# Reading a minibinder interface, swap by swap

The target is a phage tail assembly chaperone-like domain-containing protein from Desulfovibrio.

Target sequence: MAARASRLRAARDALLAATDKFMLADYPISSAELVEVKSYRQMLRDLPAQEGAPFDGGGDDTPWPAIPQL

Starting minibinder: SKLINQLERLLEMIEDNLDKAEKTDSLKKQKKHLDIAEFYMVLFEQRFSFAKKEGEASAEEVDKFTSELPTLEQRYEELKRKHDAKASKASQNQ

Modelled complex:
């Protein structure tokens, strides 16, 4: 339980970190792409609080948000 | 399987972004495509690590992805080096 929760948060945090640069004010990203990245990041932030978390700790049973098409 | 299909799709998206980064003369567009490829590589590595740990990939699938990913990673690193050298030179000439 605690190990799965820790793994889920770590995996989620890595994906937030990997997308941080797209959030910079002058990053050359389209309005549509920015909306998609923001939605993806919000769903990532909400994931550990969802009913049923921590699921399988970041695997196939974890309801990861859709991979953003950038 | 769903996981294997995602891994295959991620490799395609990594390669597509590396192709676009190589094709463009725009430093900004090149950086964007390299950044997107890097994000997809992080996602691939997480999914693949889980698949290996939980036994959700066959030995053949593990061999396939283990052989294919380093080729894309090496290509990314080479394009990144060329990009960074070009960006540094442009900054010095301004």
């Amino acid at each position: 339980m605690a190990a799965r929760a820790s793994r889920l948060r770590a995996a989620r945090d890595a994906l937030l970190a990997a997308t941080d640069k797209f959030m910079l004010a002058d990053y050359p990203i389209s309005s549509a792409e920015l909306v998609e990245v923001k939605s993806y990041r919000q769903m990532l932030r909400d994931l550990p609080a969802q009913e049923g978390a921590p699921f399988d700790g970041g695997g196939d049973d974890t309801p990861w948000p859709a991979i953003p098409q950038l | 399987s769903k996981l294997i299909n995602q891994l295959e799709r991620l490799l395609e998206m990594i390669e597509d972004n590396l192709d676009k980064a190589e094709k463009t003369d725009s430093l900004k567009k090149q950086k964007k495509h390299l950044d997107i490829a890097e994000f997809y590589m992080v996602l691939f590595e997480q999914r693949f690590s889980f698949a290996k740990k939980e036994g959700e990939a066959s030995a053949e699938e593990v061999d396939k992805f283990t052989s294919e990913l380093p080729t894309l990673e090496q290509r990314y690193e080479e394009l990144k080096r060329k990009h960074d050298a070009k960006a540094s030179k442009a900054s010095q000439n301004q």

All structures and binding effects here are computer predictions, not measurements.

## Around target D60, W64 and F22

Problem 1. Binder L3, in helix 1, only grazes target D60. What does swapping L to V at position 3 do?

Solution. Predicted affinity increases, and this design becomes the running best. V3 also just brushes D60, so the contacts do not explain the gain.

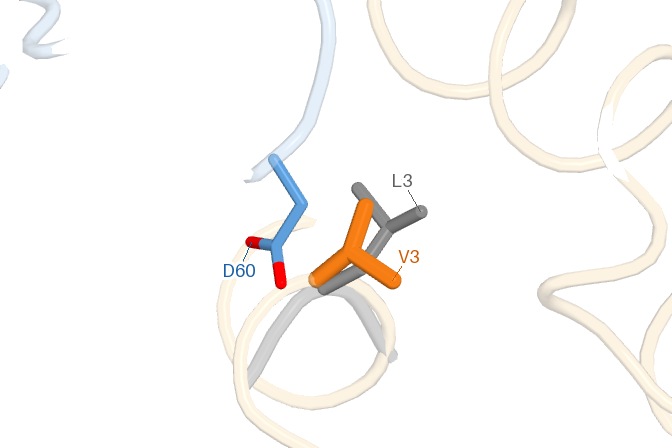
L to V at binder position 3 near target D60, with the old side chain gray, the new one orange and target residues blue. Dashes in these pictures mark polar contacts in a single prediction; only those that persist from model to model count as bonds in the text.

Problem 2. Binder R47, in helix 2, rests against target W64, while K89, in helix 3, has no lasting contact. What follows from R to A at position 47 with K to E at position 89?

Solution. Predicted affinity holds steady, so the running best stays. Neither new residue engages the target, suggesting that the W64 contact is dispensable.

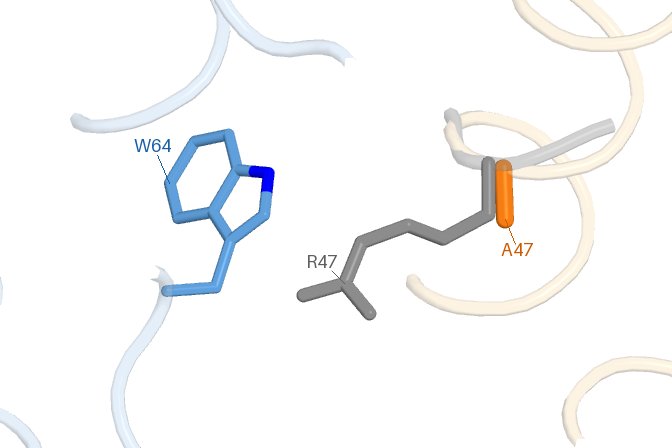
R to A at binder position 47, with target W64.

Problem 3. Binder F39, in helix 2, nestles among target A18, T19, Y40 and P68. How does F to Y at position 39 fare?

Solution. The swap is predicted to diminish binding sharply and is dropped. Y39 hydrogen-bonds to target Y40, but binder L10 leaves target I67, and binder Y40 loses its bond to the target L70 backbone. Accommodating the hydroxyl probably disturbs the surrounding fit.

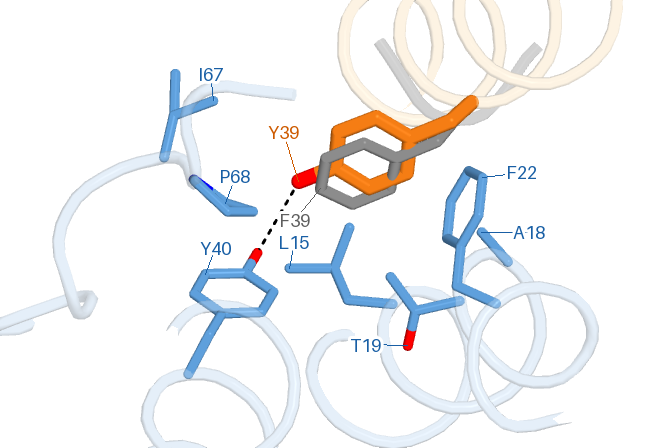
F to Y at binder position 39, with target residues including A18, T19, F22, Y40 and P68.

Problem 4. Binder I36, in helix 2, touches target F22 and L70. What about I to Y at position 36?

Solution. Predicted affinity is essentially unchanged, and the swap is not kept. Y36 retains those partners and hydrogen-bonds to target E33, while binder K32 loses touch with target I29. The site seems to tolerate a ring without rewarding it.

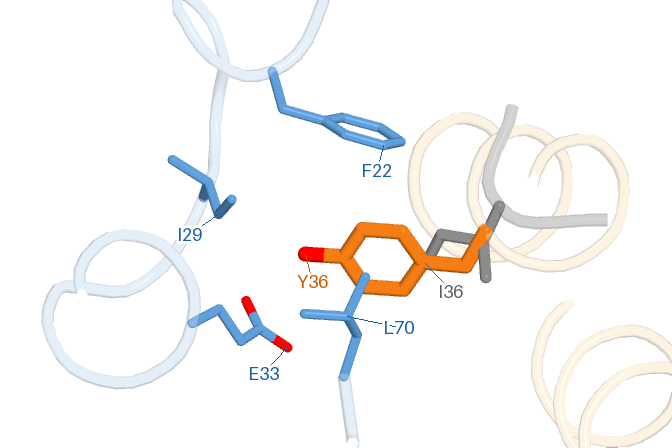
I to Y at binder position 36, with target F22, I29, E33 and L70.

## Around target I67 and L15

Problem 5. Binder V3 skims target D60, and R9, also in helix 1, makes no lasting contact. What comes of V to N at position 3 with R to W at position 9?

Solution. The pair leaves predicted affinity level and is set aside. N3 hydrogen-bonds to the target G58 backbone and, through its own backbone, to D60; W9 lies against target I67 and Q69. Extra contacts need not improve a prediction.

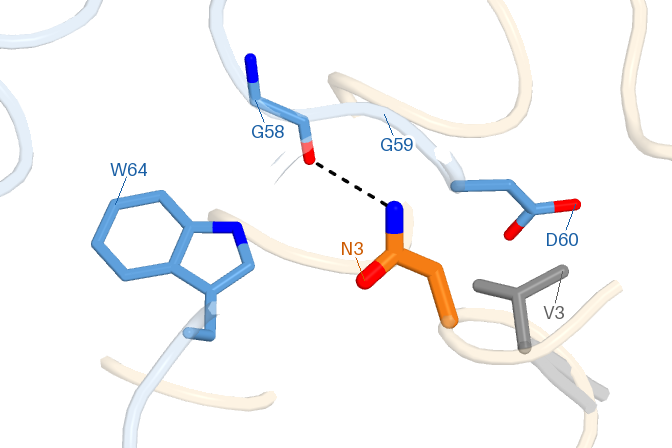
V to N at binder position 3, with target G58, G59, D60 and W64.

Problem 6. In helix 2, binder L43 meets target L15 and I67, and K53 sits near the similarly charged target R7. What happens with L to F at position 43 and K to L at position 53?

Solution. Predicted affinity decreases steeply, and both are discarded. F43 keeps the same partners and L53 leans on R7, but binder Y40 and Q46 lose hydrogen bonds to the target backbone. This round alone cannot assign blame.

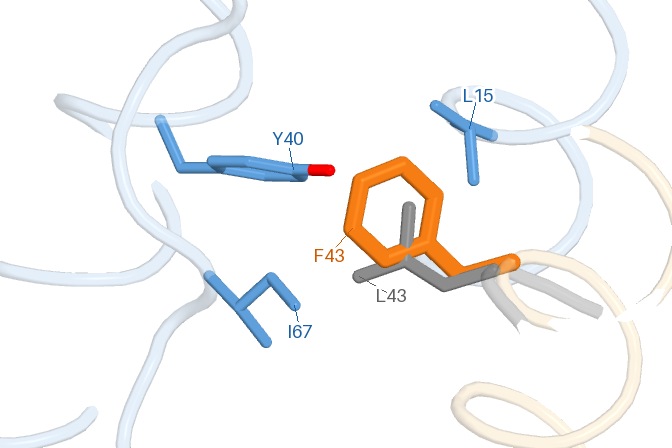
L to F at binder position 43, with target L15, Y40 and I67.

Problem 7. Binder L43 again starts against target L15 and I67. What does L to F at position 43 do alone?

Solution. It too is predicted to diminish binding greatly, and is rejected. F43 still touches L15 and I67, so the contacts reveal little. The ring is plausibly too bulky, and it is enough to account for the previous loss.

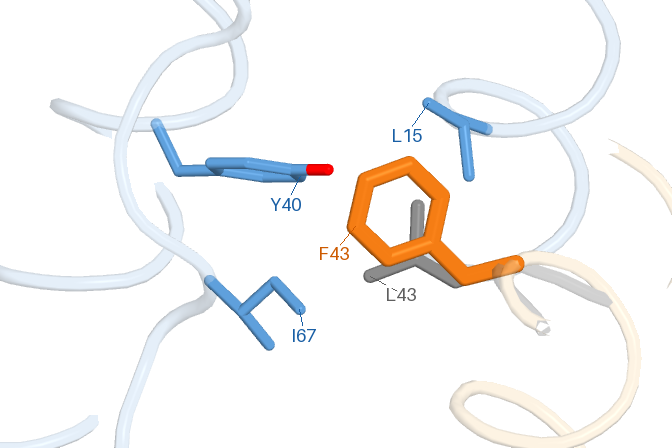
L to F alone at binder position 43, with target L15, Y40 and I67.

## The target's loops and the binder's helix 3

Problem 8. Binder K2, in helix 1, has no stable partner, and I36 contacts target F22 and L70. How do K to R at position 2 and I to V at position 36 perform?

Solution. Together they are predicted to boost binding, and both enter the running best. R2 forms a salt bridge with target D60, V36 keeps F22 and L70, and binder K32 gains a hydrogen bond to the L70 backbone. Charge pairing or a closer fit could be responsible; neither swap is tested alone.

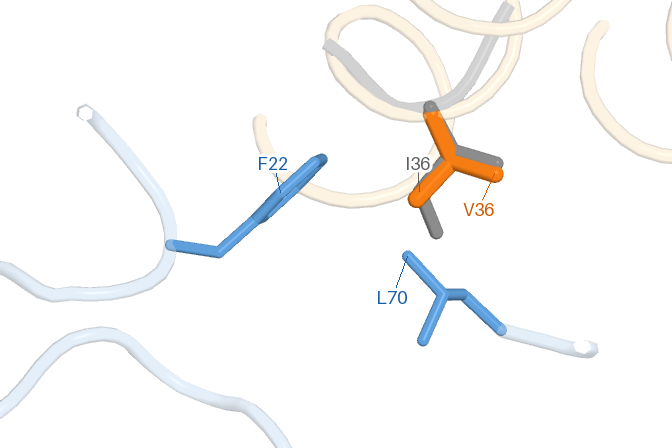
I to V at binder position 36, with target F22 and L70.

Problem 9. Binder E68, in helix 3, does not engage the target. What is the effect of E to S at position 68?

Solution. Predicted affinity hardly moves, and E68 stays. S68 is likewise away from the interface, which probably explains the indifference.

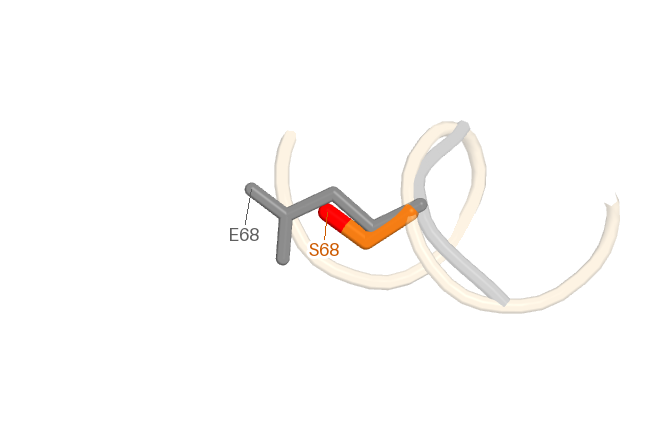
E to S at binder position 68, with no target residue near enough to draw.

Problem 10. In the running best, binder R47 now forms a salt bridge with target D60. What does R to Y at position 47 bring?

Solution. Predicted affinity decreases markedly, so R47 remains. Y47 reaches target L15, W64 and I67 and hydrogen-bonds to target Y40. However, D60 loses its salt bridges with binder positions 2 and 47, and binder Q46 loses its bond to the target A11 backbone. Since alanine was tolerated earlier, crowding seems likelier than lost charge alone.

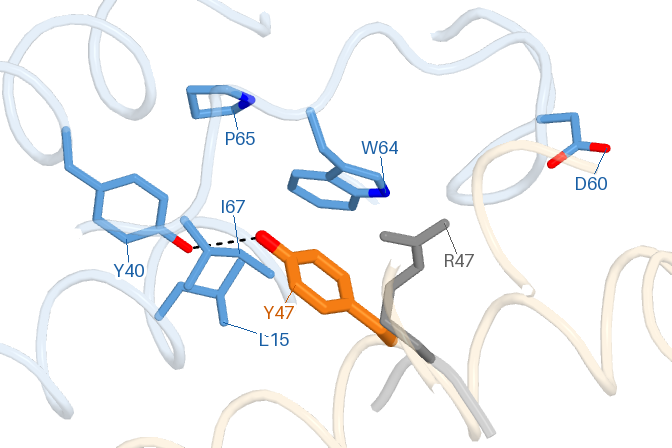
R to Y at binder position 47, with target residues including L15, Y40, D60, W64 and I67.

Problem 11. Binder R9 now hydrogen-bonds to target Q69, and K28, in helix 2, touches target P28. What results from R to I at position 9 with K to R at position 28?

Solution. Predicted binding is much the same, and neither swap is adopted. I9 gives up Q69, while R28 keeps P28 and hydrogen-bonds to the target D26 backbone. The effects might be small, or might cancel.

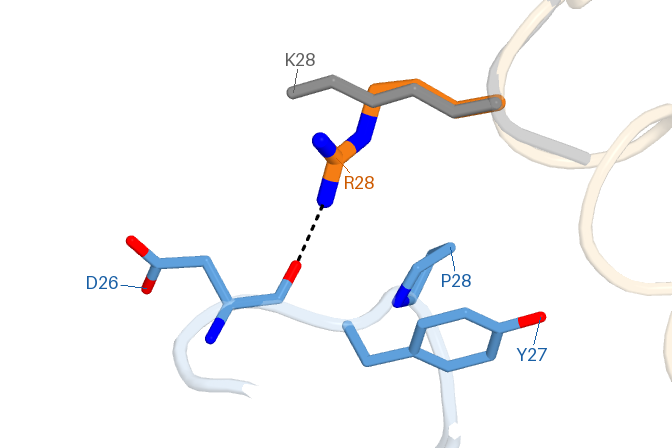
K to R at binder position 28, with target D26, Y27 and P28.

Problem 12. With binder K28 against target P28, what does K to R at position 28 do by itself?

Solution. Predicted affinity is again flat, and K28 stays. The D26 bond reappears, so neither it nor the Q69 bond lost in the previous round seems to matter much.

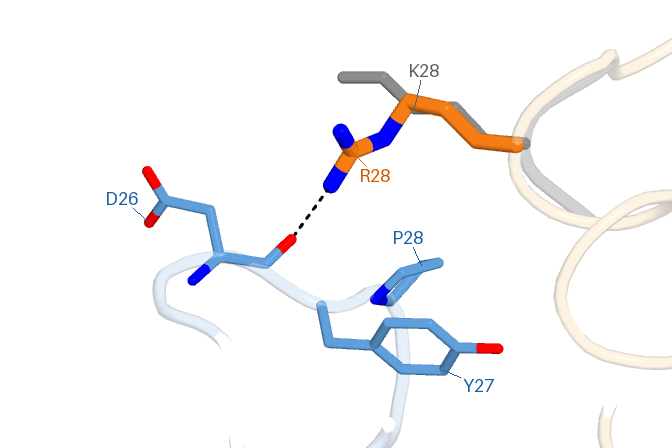
K to R alone at binder position 28, with target D26, Y27 and P28.

## The middle of helix 2

Problem 13. Binder Y40 lies against target I67 and hydrogen-bonds to the backbone of target P68 and L70. How does Y to R at position 40 fare?

Solution. The swap is predicted to diminish binding and is not retained. R40 keeps only the P68 bond, and binder L10 also loses I67. Flexible arginine apparently cannot match tyrosine's combination of a flat ring and a well-placed hydroxyl.

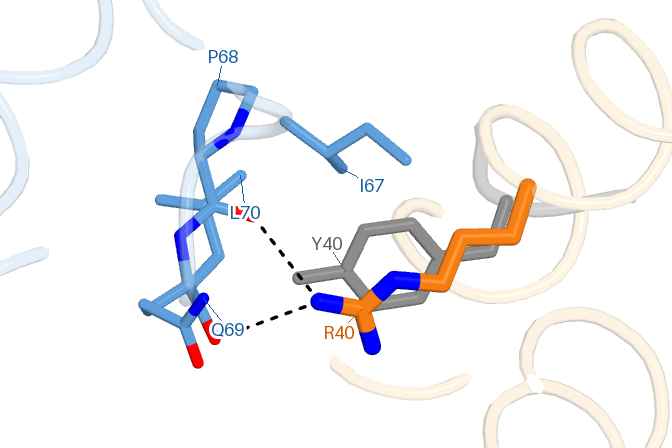
Y to R at binder position 40, with target I67, P68, Q69 and L70.

Problem 14. Binder Q46 touches target A11 and L15 and hydrogen-bonds to the A11 backbone; R47 pairs with target D60. What about Q to L at position 46 with R to H at position 47?

Solution. Predicted affinity stays comparable, leaving the running best in place. L46 keeps the nonpolar contacts, and H47 settles against target W64. Neither the hydrogen bond nor the salt bridge appears essential.

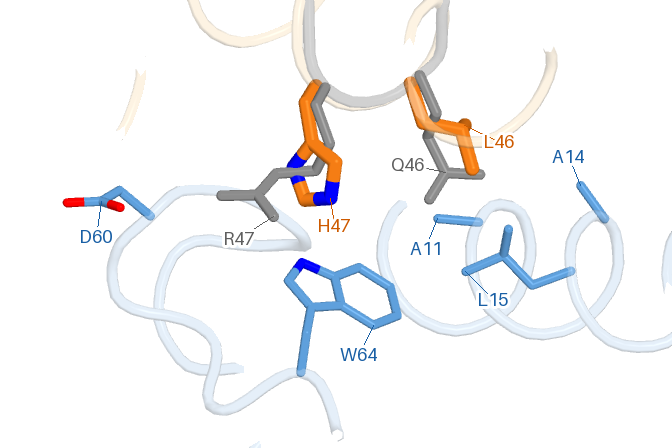
Q to L at binder position 46 and R to H at position 47, with target A11, A14, L15, D60 and W64.

Problem 15. Binder Q46 still holds target A11 and L15, while E54 has no persistent contact. What follows from Q to I at position 46 with E to G at position 54?

Solution. There is no clear shift in predicted affinity, and neither is kept. I46 touches A11 and L15 without a hydrogen bond, and G54 stays unengaged. As with leucine, nonpolar contact seems sufficient at position 46.

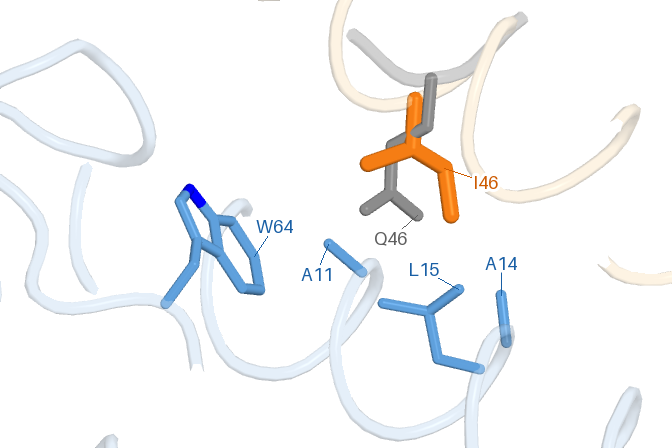
Q to I at binder position 46, with target A11, A14, L15 and W64.

Problem 16. Binder L43 contacts target L15 and I67, and R81, in helix 3, has no regular partner. What do L to A at position 43 and R to A at position 81 do?

Solution. Predicted affinity increases, and both join the running best. A43 only grazes L15 and I67, and A81 stays clear of the target. Binder F39 gains target I67, and binder V42 and Q46 reach target A14, though Q46 loses L15 and its A11 hydrogen bond. Less bulk may let helix 2 settle closer, consistent with the phenylalanine result, but a contribution from position 81 cannot be excluded.

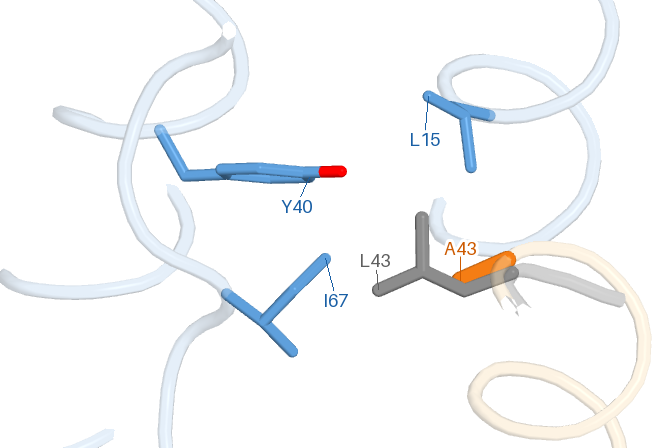
L to A at binder position 43, with target L15, Y40 and I67.

## The assembled complex

Round 16 gives the best design overall, carrying R2, V3, V36, A43 and A81. Its interface is confidently modelled, and its predicted affinity is far above the start's.

Final minibinder: SRVINQLERLLEMIEDNLDKAEKTDSLKKQKKHLDVAEFYMVAFEQRFSFAKKEGEASAEEVDKFTSELPTLEQRYEELKAKHDAKASKASQNQ

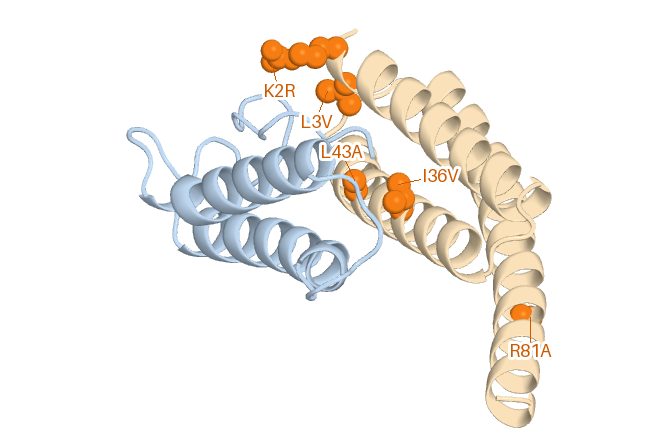
The whole final complex, with the target pale blue, the binder pale orange and side chains that differ from the start as orange spheres.

## What this target wants

The predictions favor an interface carried by binder helix 2. Position 39 suits phenylalanine, set among target A18, T19, F22, Y40, I67 and P68. Binder position 40 suits tyrosine, which covers target I67 and bonds to the nearby backbone. Valine at 36 and alanine at 43 fit well, although each arrived with another swap. Position 46 accepts glutamine or an aliphatic side chain.

At the edge, the best model has binder R2 and R47 pairing with target D60, and valine is preferred to leucine at position 3. Binder D35 and E38 pair with target K21, binder K32 with target E33, and binder F50 lies along target D56 to G59, but these four positions are never varied.

The predictions disfavor tyrosine at binder position 39 or 47, arginine at 40 and phenylalanine at 43. They reward a comfortable central fit more reliably than added bulk or extra hydrogen bonds.